Side-chain replacements in a minibinder for a DUF2087 protein

The target is a DUF2087 domain-containing protein from Bacillota.

Target sequence: MDKRYVATMEEQEKVLRTFFKKGADGPIETFPSKEKRKLIILQHIITRFDQTKNYTEKEVNDVLKRIYRDFAIIRRYLIDYGFMKRNKDGSKYWVNV

Starting binder sequence: MNPRVKEARVENGKVSFEFDLPVTILSYEVKYLEDFKIYVVRGIFIYEGEEIQFLLFVDEDAEVLALFIVEDGRWVFVAQ

Modelled complex:
């Protein structure tokens, strides 16, 4: 394994351990302000969604509320940063793959 | 081994970038998130005969914040 890969995996793991204190499948109490950390966390969060499924907004919220109390901001970030898409009227959300 | 971003530039609101491995960029679009002062580049490149979707995040100082690619239908982080 390239040393750069090992250091990078350690950086990602460090961020996830810092924010997901109760484990990778658990909630976070704070959301980071630094953009690189936000992106790492959002990429981890999107892995909790099935990439083959169309979600209603309520279903998206049900996934996200287990993660962070202000789940609506996370939903907005997933759309804005391009990890997730929605149709115009917001009746469908899906993983942007 | 996945391609990494070798260099990025931001000039007059336009983003240019190069990968450290031979890729052919098929298409991309750039979105500027004003509230966050971040450029989001979404596109497709060909590497070793495969079309790969990517998301590249670059700040106003042209620092690469993150690169993600789609592998097996999932976004994965590519170390920079």
């Amino acid at each position: 394994m390239d040393k750069r890969y090992v250091a990078t995996m350690e950086e990602q793991e460090k961020v996830l351990r810092t924010f997901f204190k109760k484990g990778a499948d658990g909630p976070i109490e704070t959301f980071p302000s630094k953009e690189k950390r936000k992106l790492i966390i959002l990429q981890h969060i999107i892995t909790r969604f099935d990439q083959t499924k169309n979600y209603t907004e309520k279903e998206v919220n049900d996934v996200l509320k287990r993660i962070y109390r202000d789940f609506a901001i996370i939903r907005r970030y997933l759309i804005d940063y391009g990890f997730m898409k929605r149709n115009k009227d917001g009746s469908k959300y899906w993983v942007n793959v | 081994m996945n391609p990494r971003v070798k260099e990025a530039r931001v000039e007059n609101g336009k983003v240019s970038f190069e990968f450290d491995l031979p890729v052919t960029i098929l298409s991309y679009e750039v979105k500027y998130l004003e509230d966050f002062k971040i450029y989001v580049v979404r596109g497709i490149f060909i590497y070793e005969g495969e079309e790969i979707q990517f998301l590249l995040f670059v700040d106003e100082d042209a620092e690469v914040l993150a690169l993600f690619i789609v592998e097996d239908g999932r976004w994965v982080f590519v170390a920079q």

All structures and binding outcomes here are computed predictions, untested by experiment.

Problem 1. The starting binder, our first incumbent, has no reliable placement on the target, so its contacts are unknown. What does glutamine in place of its Phe68, on strand 6, do?

Solution. The modelled interaction gets weaker. Placement stays uncertain, so lost hydrophobic surface is only a possible cause.

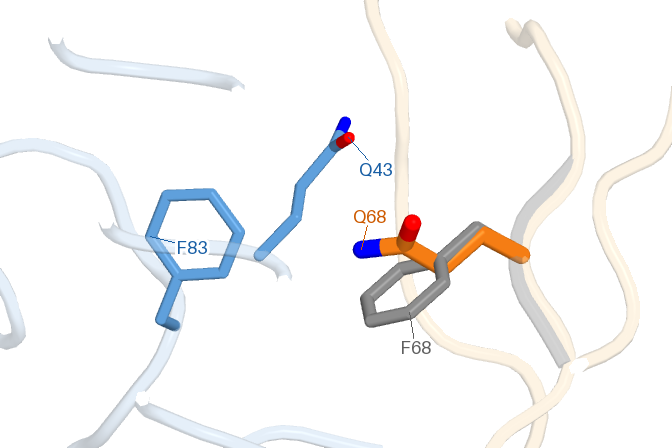
Glutamine in place of binder Phe68, overlaid near target Gln43 and Phe83, with the old side chain gray, the new orange and target residues blue. The close-ups each come from a single predicted structure, whose polar contacts are dashed; the text goes by what most predictions agree on, which may be fewer bonds.

Problem 2. Binder Phe57, on strand 5, also has no known partners. How does tryptophan in its place fare?

Solution. Predicted binding weakens. The larger ring may fit poorly, but there is no dependable pose to check.

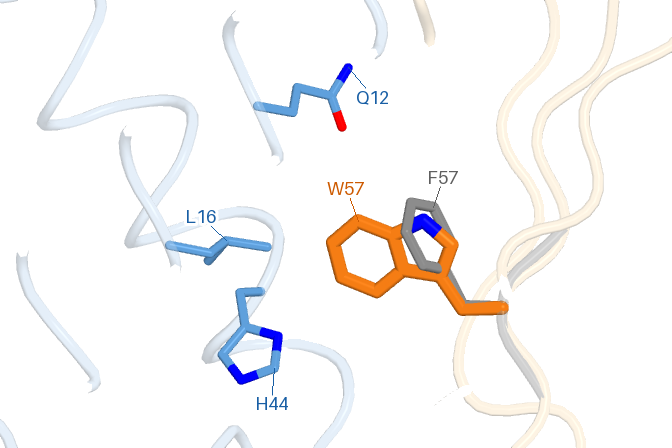
Tryptophan in place of binder Phe57, overlaid near target Gln12, Leu16 and His44.

Problem 3. What about glutamate in place of binder Arg74, reversing a charge on strand 7?

Solution. This candidate is weaker in the model. Neither version docks convincingly, leaving the cause open.

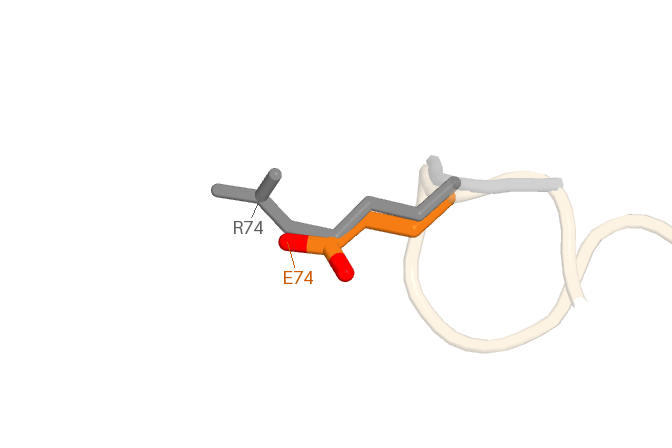
Glutamate in place of binder Arg74, overlaid, with no target residue near enough to draw.

Problem 4. On the same strand, what follows from aspartate in place of binder Phe77?

Solution. The modelled interaction weakens. The pose remains unresolved, though the position may prefer an aromatic ring to a small charged group.

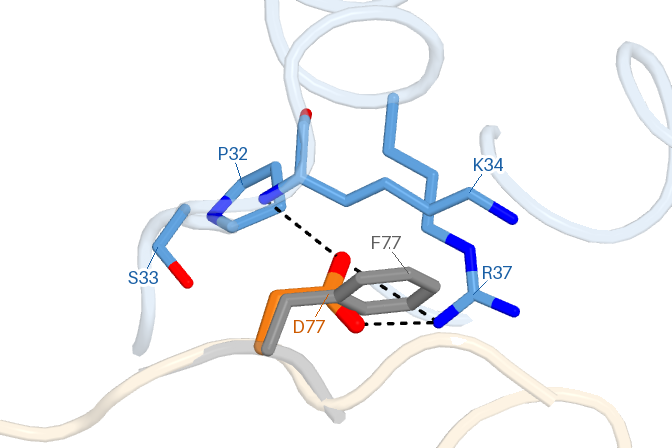
Aspartate in place of binder Phe77, overlaid near target Pro32, Ser33, Lys34 and Arg37.

Problem 5. Binder Ala79 lies in a loop, its partners unknown. What does tryptophan in its place do?

Solution. Expected binding is weaker, and the starting binder remains the incumbent. No trustworthy contacts explain the result.

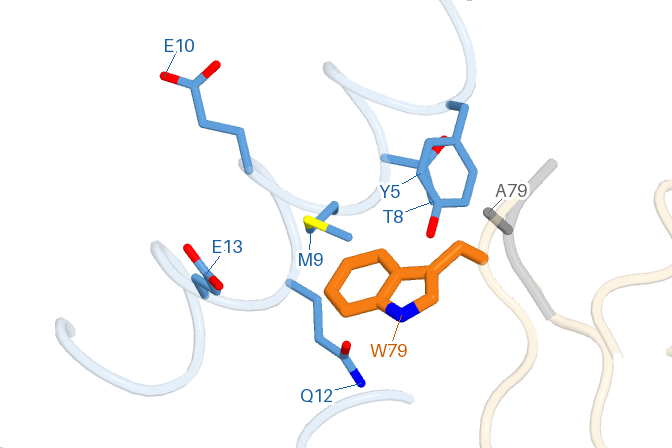
Tryptophan in place of binder Ala79, with target Tyr5, Thr8, Met9 and Gln12.

Problem 6. Binder Gln53, on strand 5, likewise has no assignable contacts. How does lysine in its place fare?

Solution. The modelled interaction gets much stronger, and this candidate becomes the incumbent. The binder now has a well-defined pose, with Lys53 resting against target Val97 and hydrogen bonding to its backbone. Val97 ends the target chain shown, so a long, positive side chain plausibly suits the terminal carboxylate.

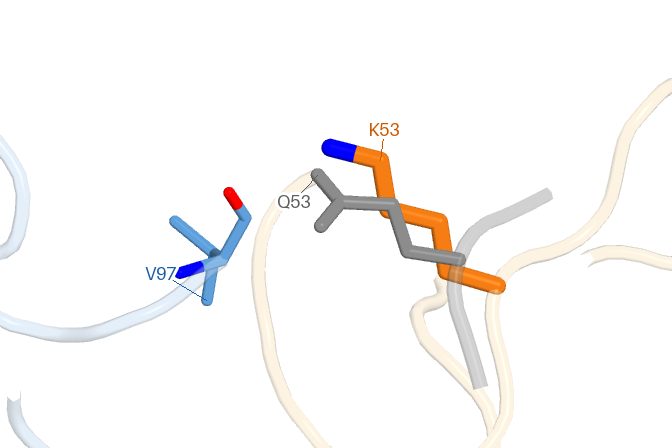
Lysine in place of binder Gln53, with target Val97.

Problem 7. Asp72, in a binder loop, grazes target Gln51. What happens with leucine in its place?

Solution. Predicted binding becomes much weaker, and the pose is no longer reliable. So slight a contact hardly explains this; aspartate may instead support the loop's shape.

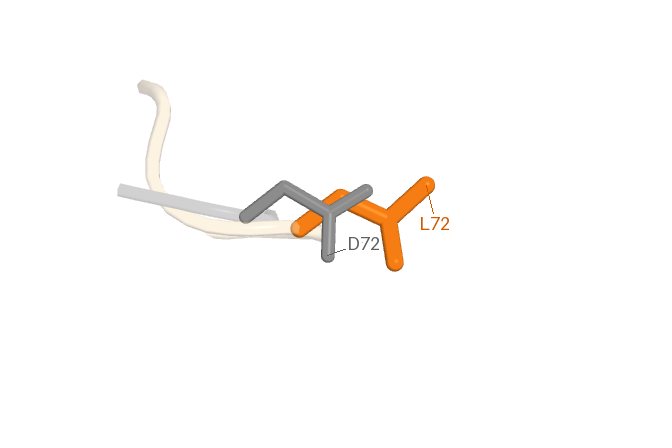
Leucine in place of binder Asp72, overlaid, with no target residue near enough to draw.

Problem 8. In the incumbent, Phe77 on strand 7 lies against Thr8 and Gln12 of a target helix. What does tyrosine in its place do?

Solution. The modelled interaction gets stronger, and the replacement is kept alongside Lys53. Binder Tyr77 retains both contacts and also reaches target Ile40. The ring probably preserves the packing while its hydroxyl suits the partly polar surroundings.

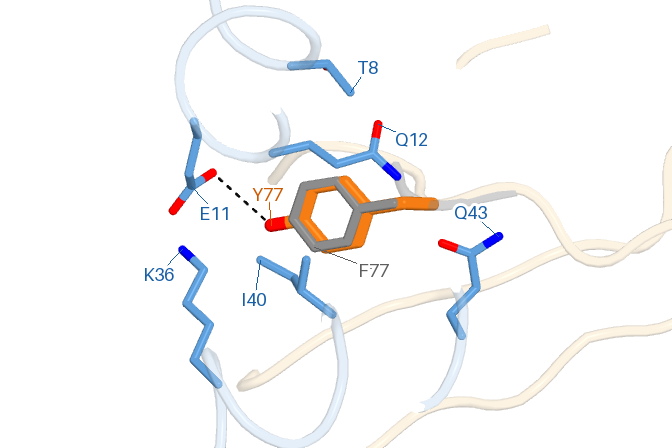
Tyrosine in place of binder Phe77, with target Thr8, Gln12 and Ile40 among its neighbors.

Problem 9. Binder Leu55, on strand 5, presses against target Phe83. How does isoleucine in its place compare?

Solution. The computed interaction is weaker. Isoleucine makes no lasting target contact, and binder Trp75 also loses Phe83, although binder Arg42 gains a hydrogen bond to the backbone of target Gly82. Branching nearer the backbone probably spoils the fit against the ring.

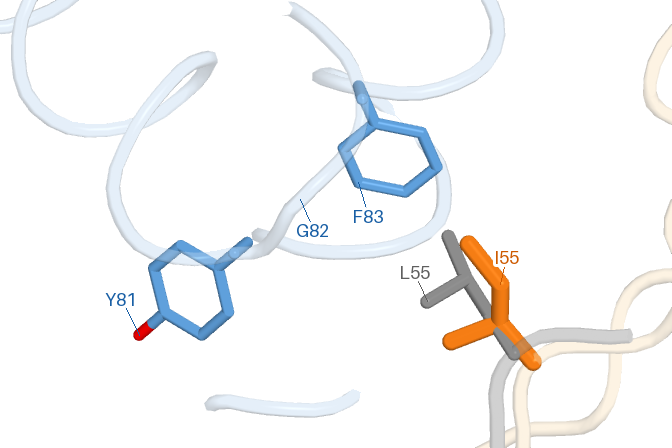
Isoleucine in place of binder Leu55, with target Tyr81, Gly82 and Phe83.

Problem 10. Gln80, at the binder's tail, has no persistent target contact. What comes of glutamate in its place?

Solution. Predicted binding is essentially unchanged, so the incumbent stays. The glutamate meets target Lys36 in a salt bridge. Elsewhere, binder Asn2 touches target Tyr5, and binder Arg4 hydrogen bonds to target Thr8 and the backbone of target Arg4. The cost of removing water from these polar groups may cancel the gains.

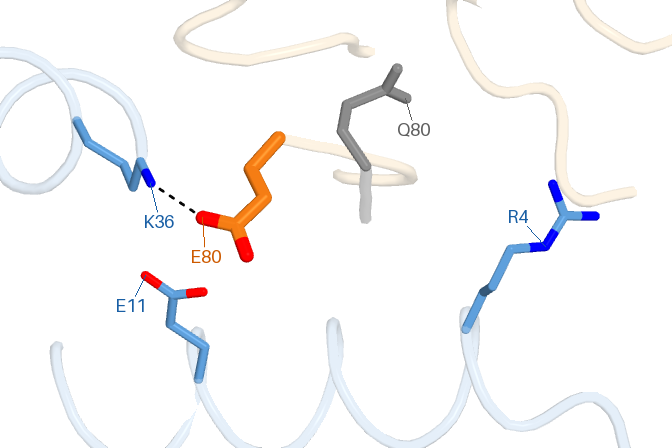
Glutamate in place of binder Gln80, with target Arg4, Glu11 and Lys36.

Problem 11. Binder Leu33, on strand 3, sits against target Asp80 and Tyr81. What does phenylalanine in its place do?

Solution. The modelled interaction gets much weaker. No dependable pose remains, perhaps because the rigid ring cannot fit the space leucine fills.

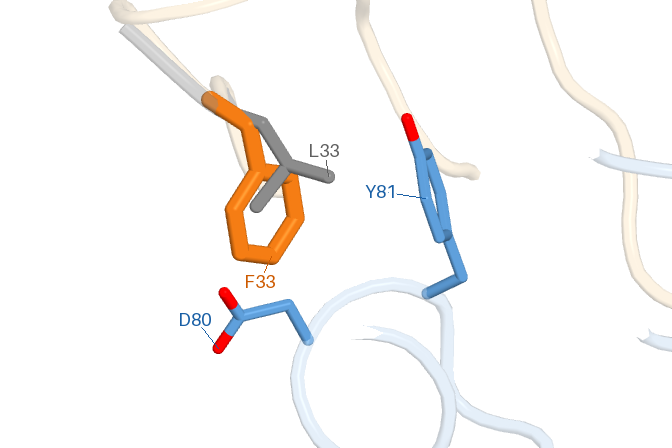
Phenylalanine in place of binder Leu33, overlaid near target Asp80 and Tyr81.

Problem 12. Binder Val70, on strand 6, just brushes target Val97. What about tyrosine in its place?

Solution. Expected binding weakens sharply. The tyrosine leans on Val97 and hydrogen bonds to target Gln51, while binder Arg42 bonds to the backbone of target Gly82. However, binder Lys53 loses its hydrogen bond to Val97, and binder Trp75 loses its packing with target Phe83 and Asn96. The added bulk seems to displace contacts worth more than those it makes.

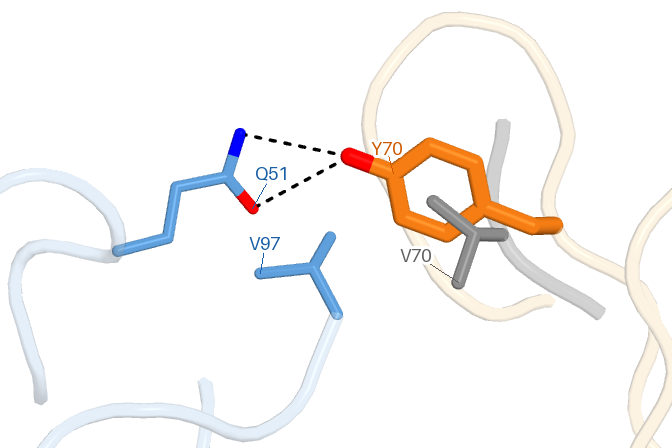
Tyrosine in place of binder Val70, with target Gln51 and Val97.

Problem 13. Pro3, in a binder loop, has no consistent target partner. How does isoleucine in its place fare?

Solution. The model gives a weaker interaction. Isoleucine finds no partner either, though binder Asn2 gains hydrogen bonds to target Asp2 and Arg4. These contacts do not explain the decline; proline's rigidity may matter.

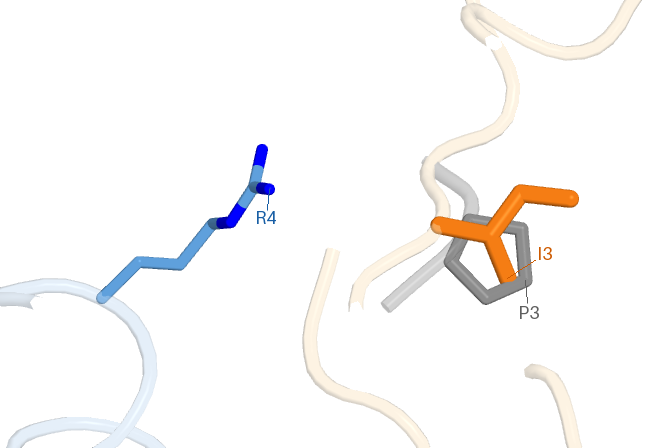
Isoleucine in place of binder Pro3, with target Arg4.

Problem 14. Binder Lys53 touches target Val97 and hydrogen bonds to its backbone. What follows from alanine in its place?

Solution. The modelled interaction gets much weaker, and placement becomes uncertain. Since neither alanine nor glutamine gives a settled pose, lysine's reach and charge probably anchor this end of the interface.

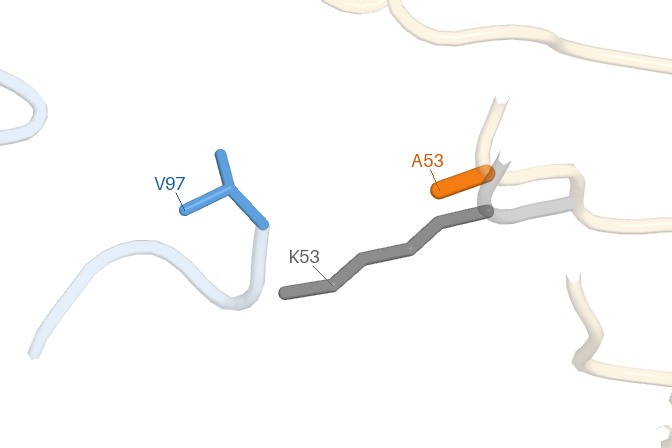
Alanine in place of binder Lys53, with target Val97.

Problem 15. Phe36, in a binder loop, nestles against target Tyr77 and Tyr81. What does tyrosine in its place do?

Solution. Predicted binding gets stronger, making this candidate the incumbent. Binder Tyr36 keeps both aromatic partners and adds packing and a hydrogen bond with target Asp80, which binder Leu33 stops touching. The hydroxyl likely supplies a polar link without sacrificing the ring's fit.

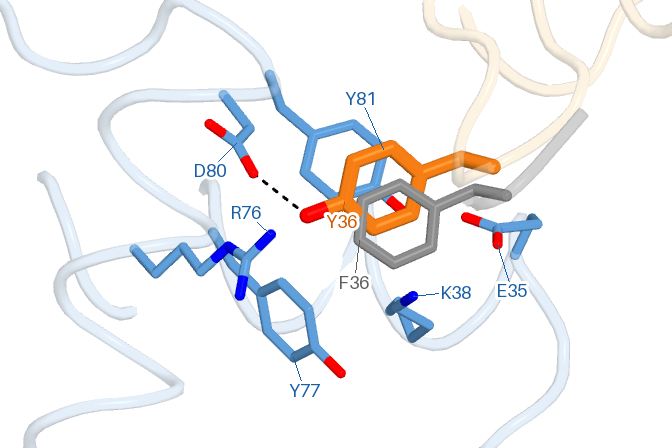
Tyrosine in place of binder Phe36, with target Tyr77, Asp80 and Tyr81 among its neighbors.

Problem 16. Binder Leu33 now contacts only target Tyr81. What happens with alanine in its place?

Solution. A much weaker modelled interaction results. Alanine only skims target Asp80, and binder Asp35 comes close to that like charge. Binder Leu65 shifts from target Leu39 to Glu35, and binder Trp75 loses target Phe83 and Val97. Together with the phenylalanine result, this suggests that leucine's size and shape help seat the whole binder.

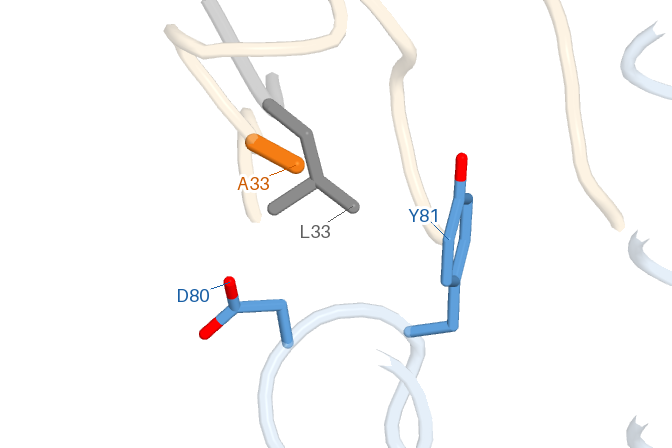
Alanine in place of binder Leu33, with target Asp80 and Tyr81.

Problem 17. Binder Val76, on strand 7, makes glancing contact with target Gln43. How does alanine in its place compare?

Solution. The modelled interaction stays about level, and the incumbent is retained. Alanine touches Gln43 just as lightly, suggesting that this side chain contributes little.

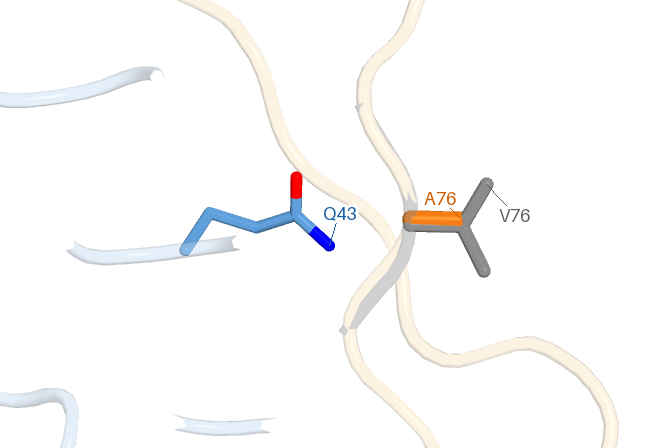
Alanine in place of binder Val76, with target Gln43.

The best design overall is candidate 15, carrying lysine in place of Gln53, tyrosine in place of Phe77 and tyrosine in place of Phe36. Its predicted interaction is much stronger than the starting binder's, with a confidently modelled interface.

Final sequence: MNPRVKEARVENGKVSFEFDLPVTILSYEVKYLEDYKIYVVRGIFIYEGEEIKFLLFVDEDAEVLALFIVEDGRWVYVAQ

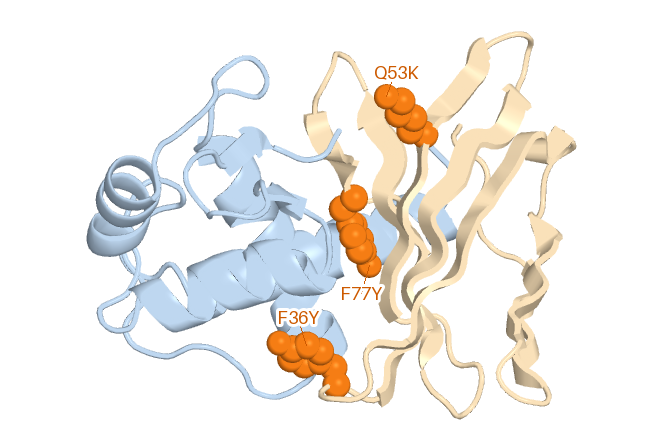
The final complex, with the target pale blue, the binder pale orange and the side chains that differ from the start as orange spheres.

Against this target, the predictions favor a closely fitted hydrophobic center. Binder Leu33, Ile38 and Phe57 cover target Tyr81; binder Leu55, Phe57, Phe68 and Trp75 surround target Phe83; and binder Phe57, Leu65, Ala66 and Phe68 meet target Leu39. Leucine is preferred to the alternatives tried at binder positions 33 and 55.

Around that center, they favor a long, positive lysine at binder position 53 for the backbone of target Val97. Tyrosine suits position 36, offering a ring to target Tyr77 and Tyr81 and a hydrogen bond to target Asp80, and position 77, spanning target Thr8, Gln12 and Ile40. Binder Trp75 also hydrogen bonds with target Gln43 and Asn96, and binder Asp20 and Asp35 form salt bridges with target Arg4 and Arg76 respectively, though no candidate tests these directly.

The predictions disfavor resizing binder Leu33, shortening Lys53, putting a bulky ring in place of Val70, or exchanging the loop residues Pro3 and Asp72 for branched hydrophobic ones. They favor added contacts that leave the existing anchors intact, and even then an extra salt bridge at the edge may bring no gain.